# Side-chain swaps in a minibinder against an HTH gntR-type domain-containing protein

The target was an HTH gntR-type domain-containing protein: MSLAVRIDLDSPTPHYEQLRAQLAALVTAGDLADGQRLPTVRALANDLGIAPGTVARTYRDLEAAGLVTTRRRVGTLVTAPAATLSRAAVTDAAARFVRLARDHALTDTEIRDVVAAALLVDRRPGGEQPGDDRSGDDRSATVSAG

Starting minibinder: SKEEWELLENDVYKAYAYFLGFGEAFKEPADILMEAYEKAVEKGLPDSSGKPYKILKKLIDEIYDAIENGELSAKKMKKIAKKYAKEIENL

Predicted starting complex, target first:
């Protein structure tokens, strides 16, 4: 399997986090299809020149995020959860926004700054999302705009 | 077969990563698991029809069953790992 993954030895980011972030991006972007089998822990570790424990930790974290599923003696499979599949409208809106911004001559950096500012203005401290603890324990205080 | 061992090995490393993620109390059962795995590989690879493979498979299945039942006790995981590590050592 030829994954477009690279470990930057000079980065202050730990190797497992670099791998996790890159694989998560591939799954989220749809570059790794639902049900696609990832390499075994040993195979990927050998390909990247890193410890098998680092790969296993990465796969654990991806599974906790709902992006893969591990089944005994089957391996690790990409999971396209309903939340990932239901993001089509958001993806379409983002594409329209980027096109509009480029029509107004914004650079990529300016586009990212506009989104960052929008996030600050539209803070939602409690919009319900998968994985929130809802049993009344302290959760991040949230402001829902509905 | 060697492929069967690689898939079981994948399960071993996954359990190991789970233990380390659960907390410091799970370090000892994680170490026992890896020692049992290494001994099973030494005694059995690549033969997946023999006892080293079968005992290691039982070890992994019992750990995963406990996790799936919500039994996240370091004492329980240590007991499971020690039980099968002894079986593998005695081969």
């Amino acid at each position: 399997m030829s994954l477009a993954v690279r470990i930057d030895l000079d980065s202050p980011t730990p190797h497992y986090e670099q791998l996790r972030a890159q694989l998560a991006a591939l799954v989220t972007a749809g570059d790794l299809a639902d049900g696609q089998r990832l390499p075994t822990v040993r195979a990927l570790a050998n390909d990247l020149g890193i410890a098998p424990g680092t790969v296993a930790r990465t796969y654990r974290d991806l599974e906790a995020a709902g992006l893969v599923t591990t089944r005994r003696r089957v391996g690790t499979l990409v999971t396209a959860p309903a939340a990932t599949l239901s993001r089509a409208a958001v993806t379409d809106a983002a594409a329209r926004f980027v096109r509009l911004a480029r029509d107004h001559a914004l650079t990529d950096t300016e586009i990212r700054d506009v989104v960052a500012a929008a996030l600050l203005v539209d803070r939602r401290p409690g919009g319900e999302q998968p994985g929130d603890d809802r049993s009344g324990d302290d959760r991040s205080a949230t402001v829902s705009a509905g | 077969s060697k492929e069967e061992w690689e898939l079981l090995e994948n399960d071993v490393y996954k359990a190991y990563a789970y233990f380390l993620g659960f907390g410091e109390a799970f370090k000892e059962p994680a170490d026992i698991l890896m020692e049992a795995y290494e001994k099973a590989v030494e005694k059995g690879l690549p033969d997946s029809s023999g006892k080293p493979y079968k005992i290691l498979k039982k070890l992994i299945d019992e750990i995963y069953d406990a996790i799936e039942n919500g039994e996240l006790s370091a004492k329980k995981m240590k007991k499971i790992a020690k039980k099968y590590a002894k079986e593998i050592e005695n081969l």

All structures and binding effects described here, however plausible, were computed rather than measured.

## Step 1: E68W

Variant E68W was predicted to lower affinity. In the starting design, which served as the first template, E68 on binder helix 3 formed a salt bridge with target R72. Tryptophan removed that negative charge and added a bulky ring, and either could have mattered. The variant could not be placed on the target with confidence, so the cause stayed open and the swap was dropped.

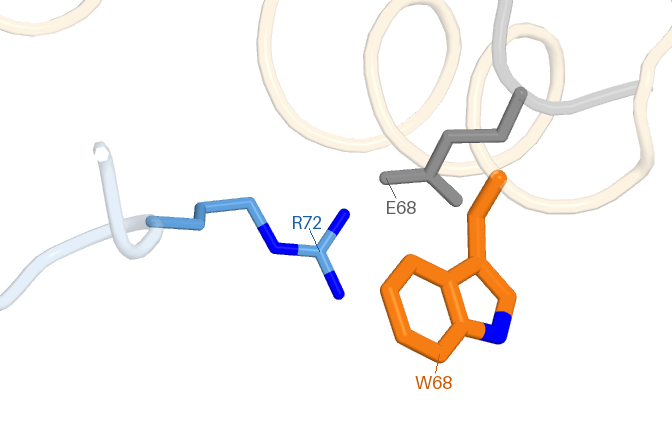
E68W beside target R72, with the old side chain in gray, the new one in orange and target residues in blue. Only one of the repeated predictions is pictured each time, with dashes for its possible hydrogen bonds; the description keeps to bonds found in a majority of the models.

## Step 2: L7I/Y37A/Y53F

Modeled next was L7I/Y37A/Y53F, which appeared to impair binding. In the template, L7 on helix 1 rested against target R73, Y37 on helix 2 hydrogen-bonded to target R42, and Y53 on helix 3 had no consistent partner.

Alanine could not make that hydrogen bond, and isoleucine, which branches closer to the backbone than leucine, may have fitted less well. With no reliable complex to inspect, no single swap could be blamed. None was kept.

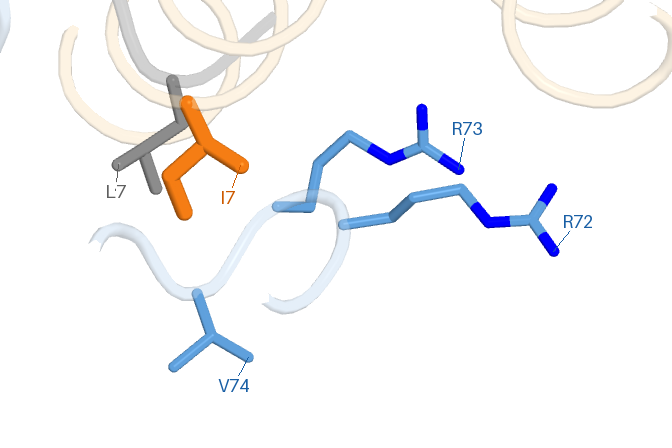
L7I overlaid on the template's pose, near target R72, R73 and V74.

## Step 3: D61N

Our calculations indicated that D61N disfavored complex formation. Binder D61, on helix 3, had salt-bridged target R72 and R73 and also made a backbone hydrogen bond with R72. Asparagine is nearly the same size as aspartate but neutral, so the lost charge was the likeliest explanation, although the variant gave no dependable pose to confirm it. The template kept D61.

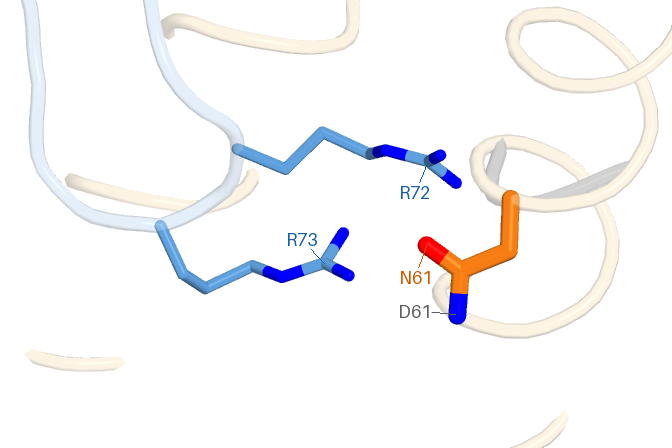
D61N superimposed on the template's pose, with target R72 and R73.

## Step 4: Y13Q/A17K/Y18D

The binder was altered by Y13Q/A17K/Y18D, and its predicted grip loosened. All three positions lay on helix 1. Y13 had leaned on target V41 and P52, A17 had nestled against target A56 and R60, and Y18 had lain along target R60 while hydrogen-bonding to target E63.

The swaps stripped away aromatic surface and put a positive lysine near an arginine. Either could plausibly have hurt, but no clear binding mode emerged and the effects could not be separated. The template was unchanged.

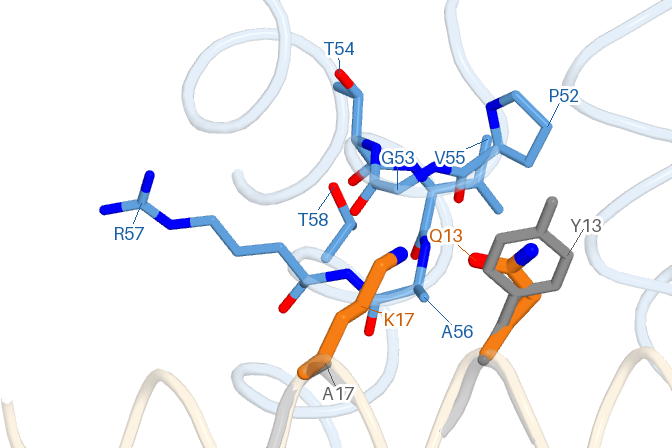
Y13Q and A17K laid onto the template's pose, along the target stretch from P52 to T58.

## Step 5: K57A

Variant K57A was predicted to be strongly affinity-enhancing. Binder K57, on helix 3, had pressed against target R73, holding like charges close together. Alanine only grazed that arginine, so the gain probably came from relieving repulsion.

Elsewhere, binder N10 settled against target T40, and binder Y37 lost its hydrogen bond to target R42, which was evidently dispensable here. Removing an unfavorable contact can be worth a great deal even when little replaces it. This variant became the template.

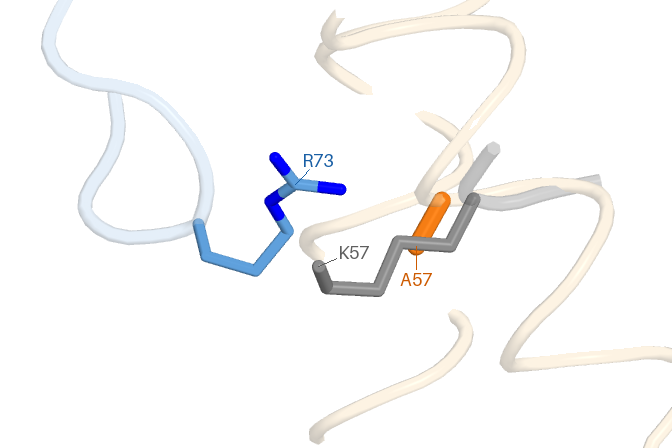
K57A next to target R73.

## Step 6: A17F/I60E/E68D

The model in this case carried A17F/I60E/E68D, which appeared to impair binding severely. Binder A17 had sat close against target A56 and R60, while on helix 3, I60 had just brushed target R73 and E68 had paired with target R72.

Phenylalanine may have been too bulky for the alanine's place, glutamate put a charge at a hydrophobic position, and aspartate shortened the reach toward the arginine. Without a trustworthy pose these remained guesses. The swaps were discarded.

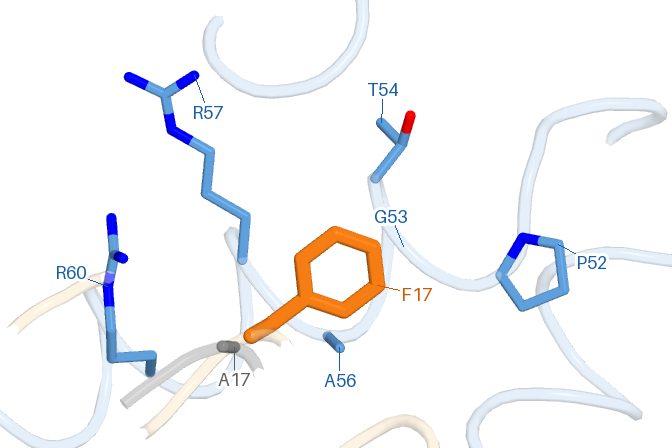
A17F overlaid on the template's pose, among target residues including A56, R57 and R60.

## Step 7: D11W/Y13L/D65W

Our calculations indicated that D11W/Y13L/D65W strongly disfavored the complex. Binder D11, on helix 1, had lain against target R72 and engaged both the charge and the backbone of target R73. Binder D65, on helix 3, had salt-bridged R72.

Both acids became large neutral rings, while Y13L shrank the side chain covering target V41 and P52. Losing acids beside arginines was a plausible cause, but the variant had no well-defined pose and no swap was isolated. The K57A template stayed.

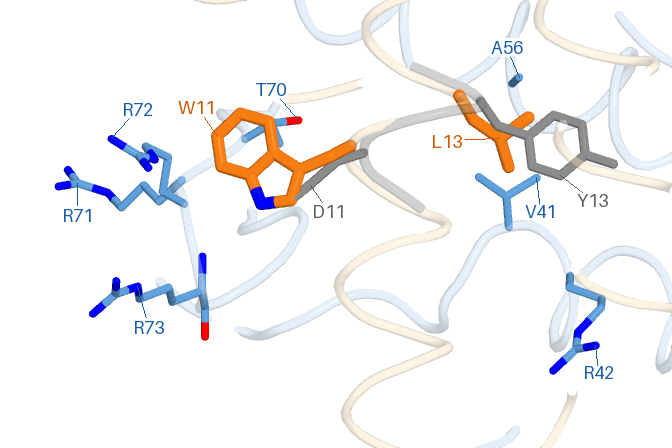
D11W and Y13L, with target residues including V41, R42, R72 and R73.

## Step 8: A17Q

The binder was altered by A17Q, and its predicted grip stayed about as it was. Like alanine, glutamine touched target A56. It also reached target R57 and hydrogen-bonded to target R60, replacing the alanine's packing and backbone hydrogen bond there.

Binder Y13 gained contact with target A56, and binder Y37 recovered its bond to target R42. In exchange, binder Y18 let go of target R60 and E63, and binder K14 lost its hydrogen bond to target T70. Gains and losses seemed to cancel, and the template kept alanine.

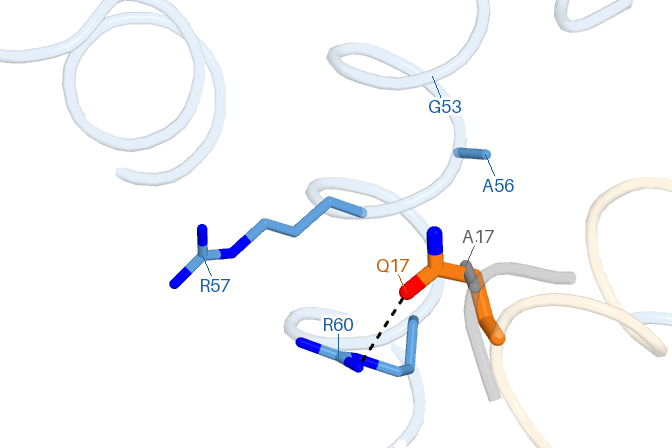
A17Q with target G53, A56, R57 and R60.

## Step 9: D11K

Variant D11K was predicted to be sharply affinity-lowering. The binder's aspartate had made a salt bridge to target R73 and a hydrogen bond to its backbone. Lysine could reproduce neither interaction and brought a positive charge toward target R72 and R73. Repulsion may have compounded the loss, though no convincing complex was obtained. The swap was not kept.

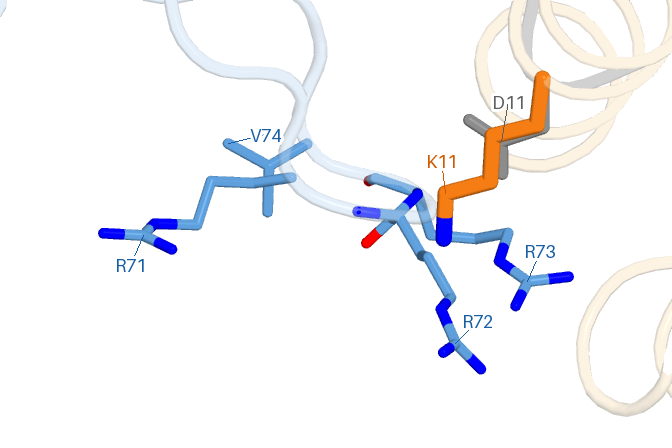
D11K placed on the template's pose, beside target R71, R72, R73 and V74.

## Step 10: N10I

When N10I was modeled, it appeared to impair binding greatly. Binder N10, on helix 1, had fitted against target T40 and V41 and hydrogen-bonded to the V41 backbone. Isoleucine has no polar side-chain group, so it may have left that backbone without a partner, and its branched shape may also have fitted poorly. The pose was too uncertain to tell. N10 remained in the template.

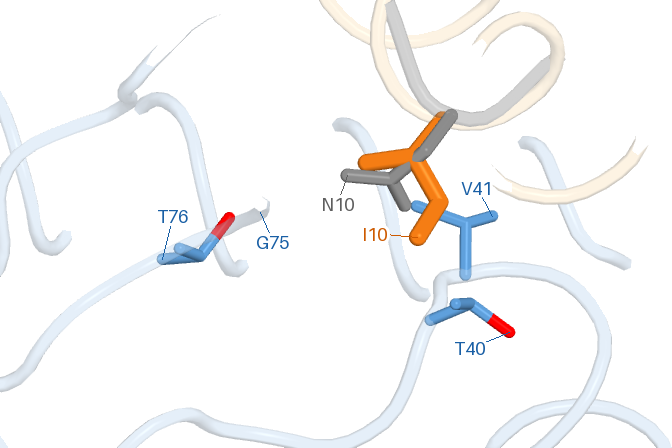
N10I overlaid on the template's pose, with target T40, V41, G75 and T76.

## Step 11: D11Q

Our calculations indicated that D11Q heavily disfavored complex formation. Glutamine is polar but neutral, and longer than the aspartate that had engaged target R73. Again no reliable pose resulted. Taken with D11K, this suggested that repulsion was not needed to explain a loss here: the aspartate's charge, its short reach to the target backbone, or both seemed to matter. The template kept D11.

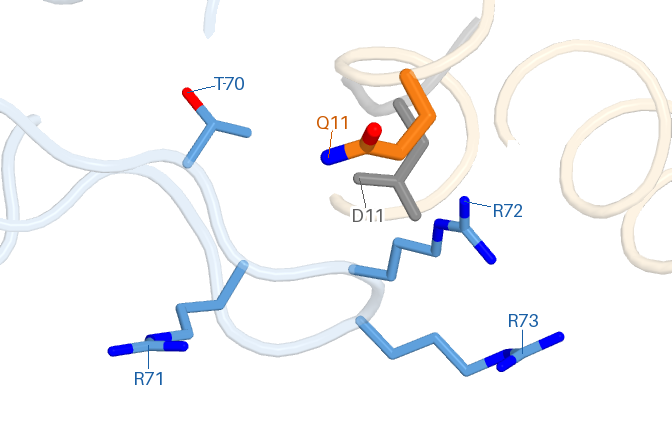
D11Q beside target T70, R71, R72 and R73.

## Step 12: K14M/D61E/E68Y

The binder was altered by K14M/D61E/E68Y, and its predicted grip tightened greatly. On helix 1, K14 had salt-bridged target E63 and hydrogen-bonded to target T70. Methionine gave up those bonds and settled among target V41, A56, Y59, R60 and T70, a patch with plenty of nonpolar surface for a flexible hydrophobic chain.

On helix 3, E61 merely rested on target R72, without the aspartate's salt bridges, and Y68 hardly reached it. Binder D11 and D65 also lost their salt bridges and L8 left target R73, while binder Y13 gained a hydrogen bond to target R42 and binder I60 met R72. The methionine's packing was the most plausible source of the gain, but it was not tested alone. All three swaps entered the template.

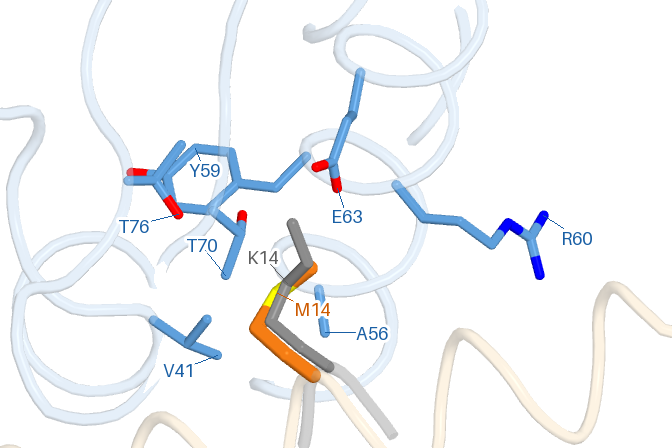
K14M among target V41, A56, Y59, R60, E63, T70 and T76.

## Step 13: Y13N/Y18R/G21D

Variant Y13N/Y18R/G21D, all on helix 1, was predicted to lower affinity by a wide margin. Binder N13 still touched target V41 but lacked the tyrosine's contacts with target R42 and P52. Binder R18 formed a salt bridge with target E63, at the price of sitting near the like-charged target R60.

Binder D21 paired with R60, while A17 lost its hold on that arginine. The new salt bridges apparently could not offset the lost packing and added repulsion, though each swap's share was unknown. None was carried forward.

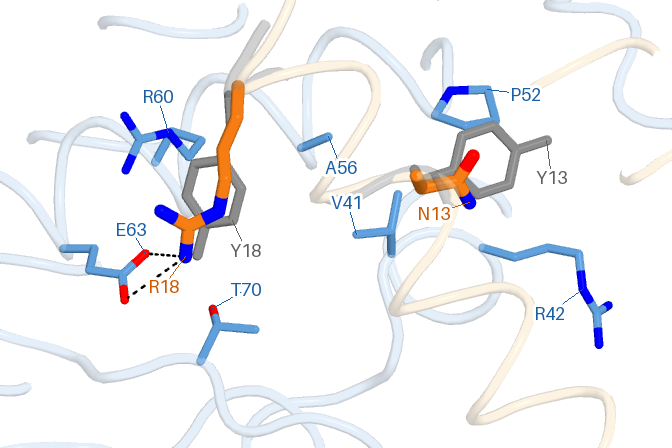
Y18R and Y13N, with target residues including V41, R42, P52, R60 and E63.

## Step 14: G21E

Here the modeled swap was G21E, and it appeared to impair binding severely. Binder G21 had only skimmed target R60, whereas glutamate formed a salt bridge with it. Meanwhile, binder A17 lost its backbone hydrogen bond to R60, and binder Y18 its bond to target E63.

As in the previous step, an acid here may have drawn R60 out of a better arrangement. However, A17Q had shed similar bonds at little cost, so the contacts did not fully explain the size of the drop. The template kept glycine.

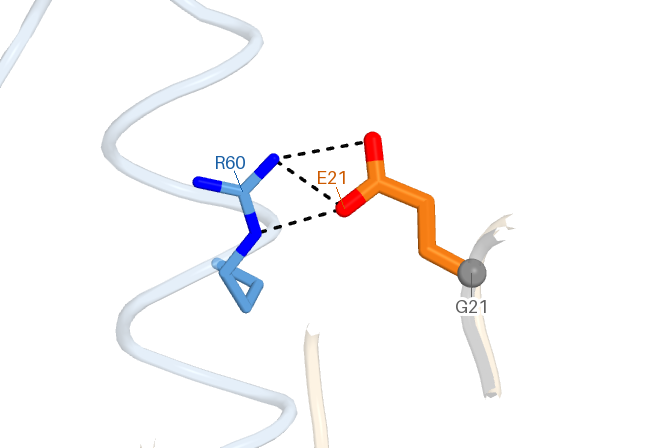
G21E and target R60, with the earlier binder laid onto the new pose.

## Step 15: E61D

Our calculations indicated that E61D favored complex formation. Returning this binder position to aspartate restored the salt bridges to target R72 and R73 and the backbone hydrogen bond with R72. Binder D11 and D65 regained their salt bridges too, and L8 met R73 again, although I60 slipped off R72.

Since both acids carry the same charge, the difference was probably geometric, with the shorter one holding the arginines where neighboring acids could also reach them. This variant became the template, retaining M14, A57 and Y68.

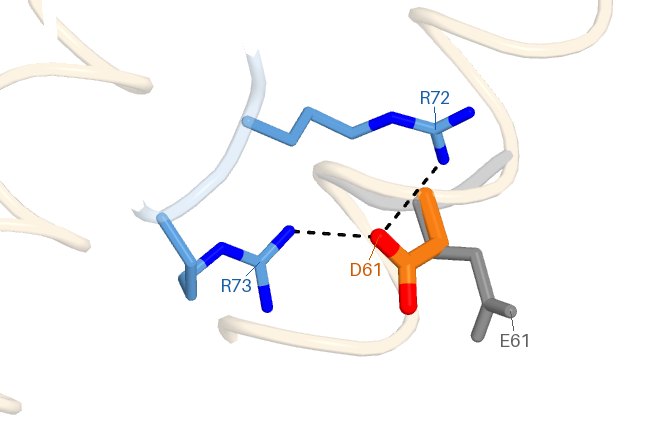
E61D with target R72 and R73.

## Step 16: E9G/Y53K/Y64H

The binder was altered by E9G/Y53K/Y64H, which loosened its predicted grip. On helix 1, glycine erased the packing and salt bridge between E9 and target R42, and may have made the helix less stable. On helix 3, K53 lost the tyrosine's faint touch on target R73, while H64 stayed against target R72 and added a hydrogen bond.

Binder D61 lost its backbone hydrogen bond to R72, and D65 its salt bridge. New contacts from binder E6 to target T40 and from binder I60 to R72 apparently did not compensate. The loss could not be assigned to one swap, and the set was dropped.

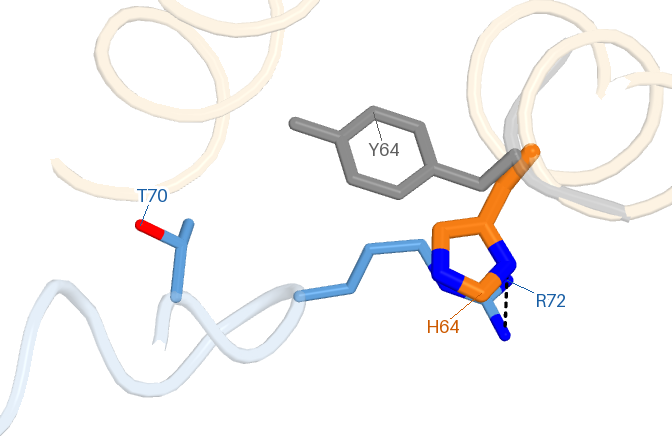
Y64H near target T70 and R72.

## Step 17: N10M

Variant N10M was predicted to be affinity-lowering. Methionine spread across target T40, V41, Y59, G75 and T76, but gave up the asparagine's hydrogen bond to the V41 backbone. Both hydrophobic replacements at this position had now fared worse than their templates, suggesting that the polar bond was worth more than broader packing. The template kept N10.

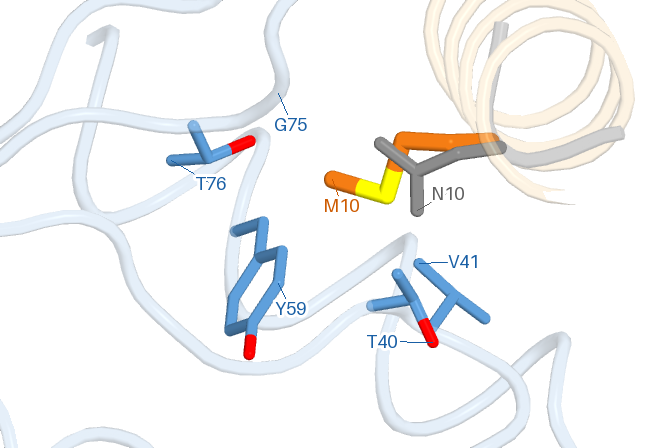
N10M among target T40, V41, Y59, G75 and T76.

## Step 18: Y53D

Modeling Y53D appeared to leave binding essentially unaffected. The binder's tyrosine had scarcely reached target R73, and aspartate found no steady partner. Binder A57 gained a backbone hydrogen bond with R73 and I60 touched target R72, while binder L8 lost contact with R73. Position 53 was probably too peripheral for an added acid to help, and the swap was not adopted.

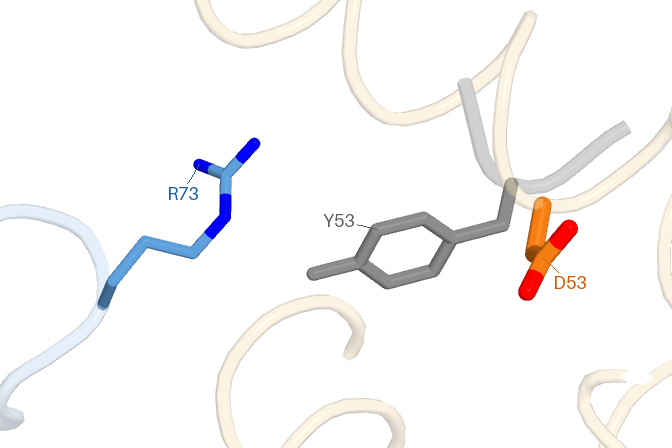
Y53D and target R73.

## The overall best design and what the target wants

The best design was the template from step 15. It differed from the start by K14M/K57A/E68Y, had a confidently modeled interface and was predicted to bind far better.

Final sequence: SKEEWELLENDVYMAYAYFLGFGEAFKEPADILMEAYEKAVEKGLPDSSGKPYKILAKLIDEIYDAIYNGELSAKKMKKIAKKYAKEIENL

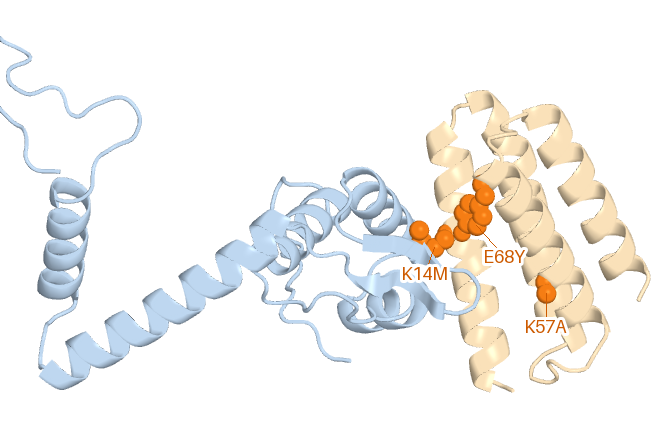
The whole final complex, with the target in pale blue, the binder in pale orange and side chains that differ from the start as orange spheres.

Around the target's R72 and R73 loop, the predictions favored short acids, most clearly binder D11 and D61, with D65 also pairing there and L7, L8 and Y64 supplying packing. They favored a small neutral residue over lysine at binder position 57.

Along binder helix 1, they favored N10 for its bond to the target backbone and, with less direct evidence, a hydrophobic M14 against the patch around target A56 and Y59. Binder E9, Y13 and Y18 contributed a salt bridge and aromatic surface, though they were only changed in groups. Position 17 accepted alanine or glutamine.

The predictions argued against positive charges facing the arginine loop, neutral amides at binder positions 11 and 61, hydrophobic residues at 10 and acids at 21. An extra salt bridge or a wider contact did not pay off in itself, so each was best judged alongside the interactions it displaced.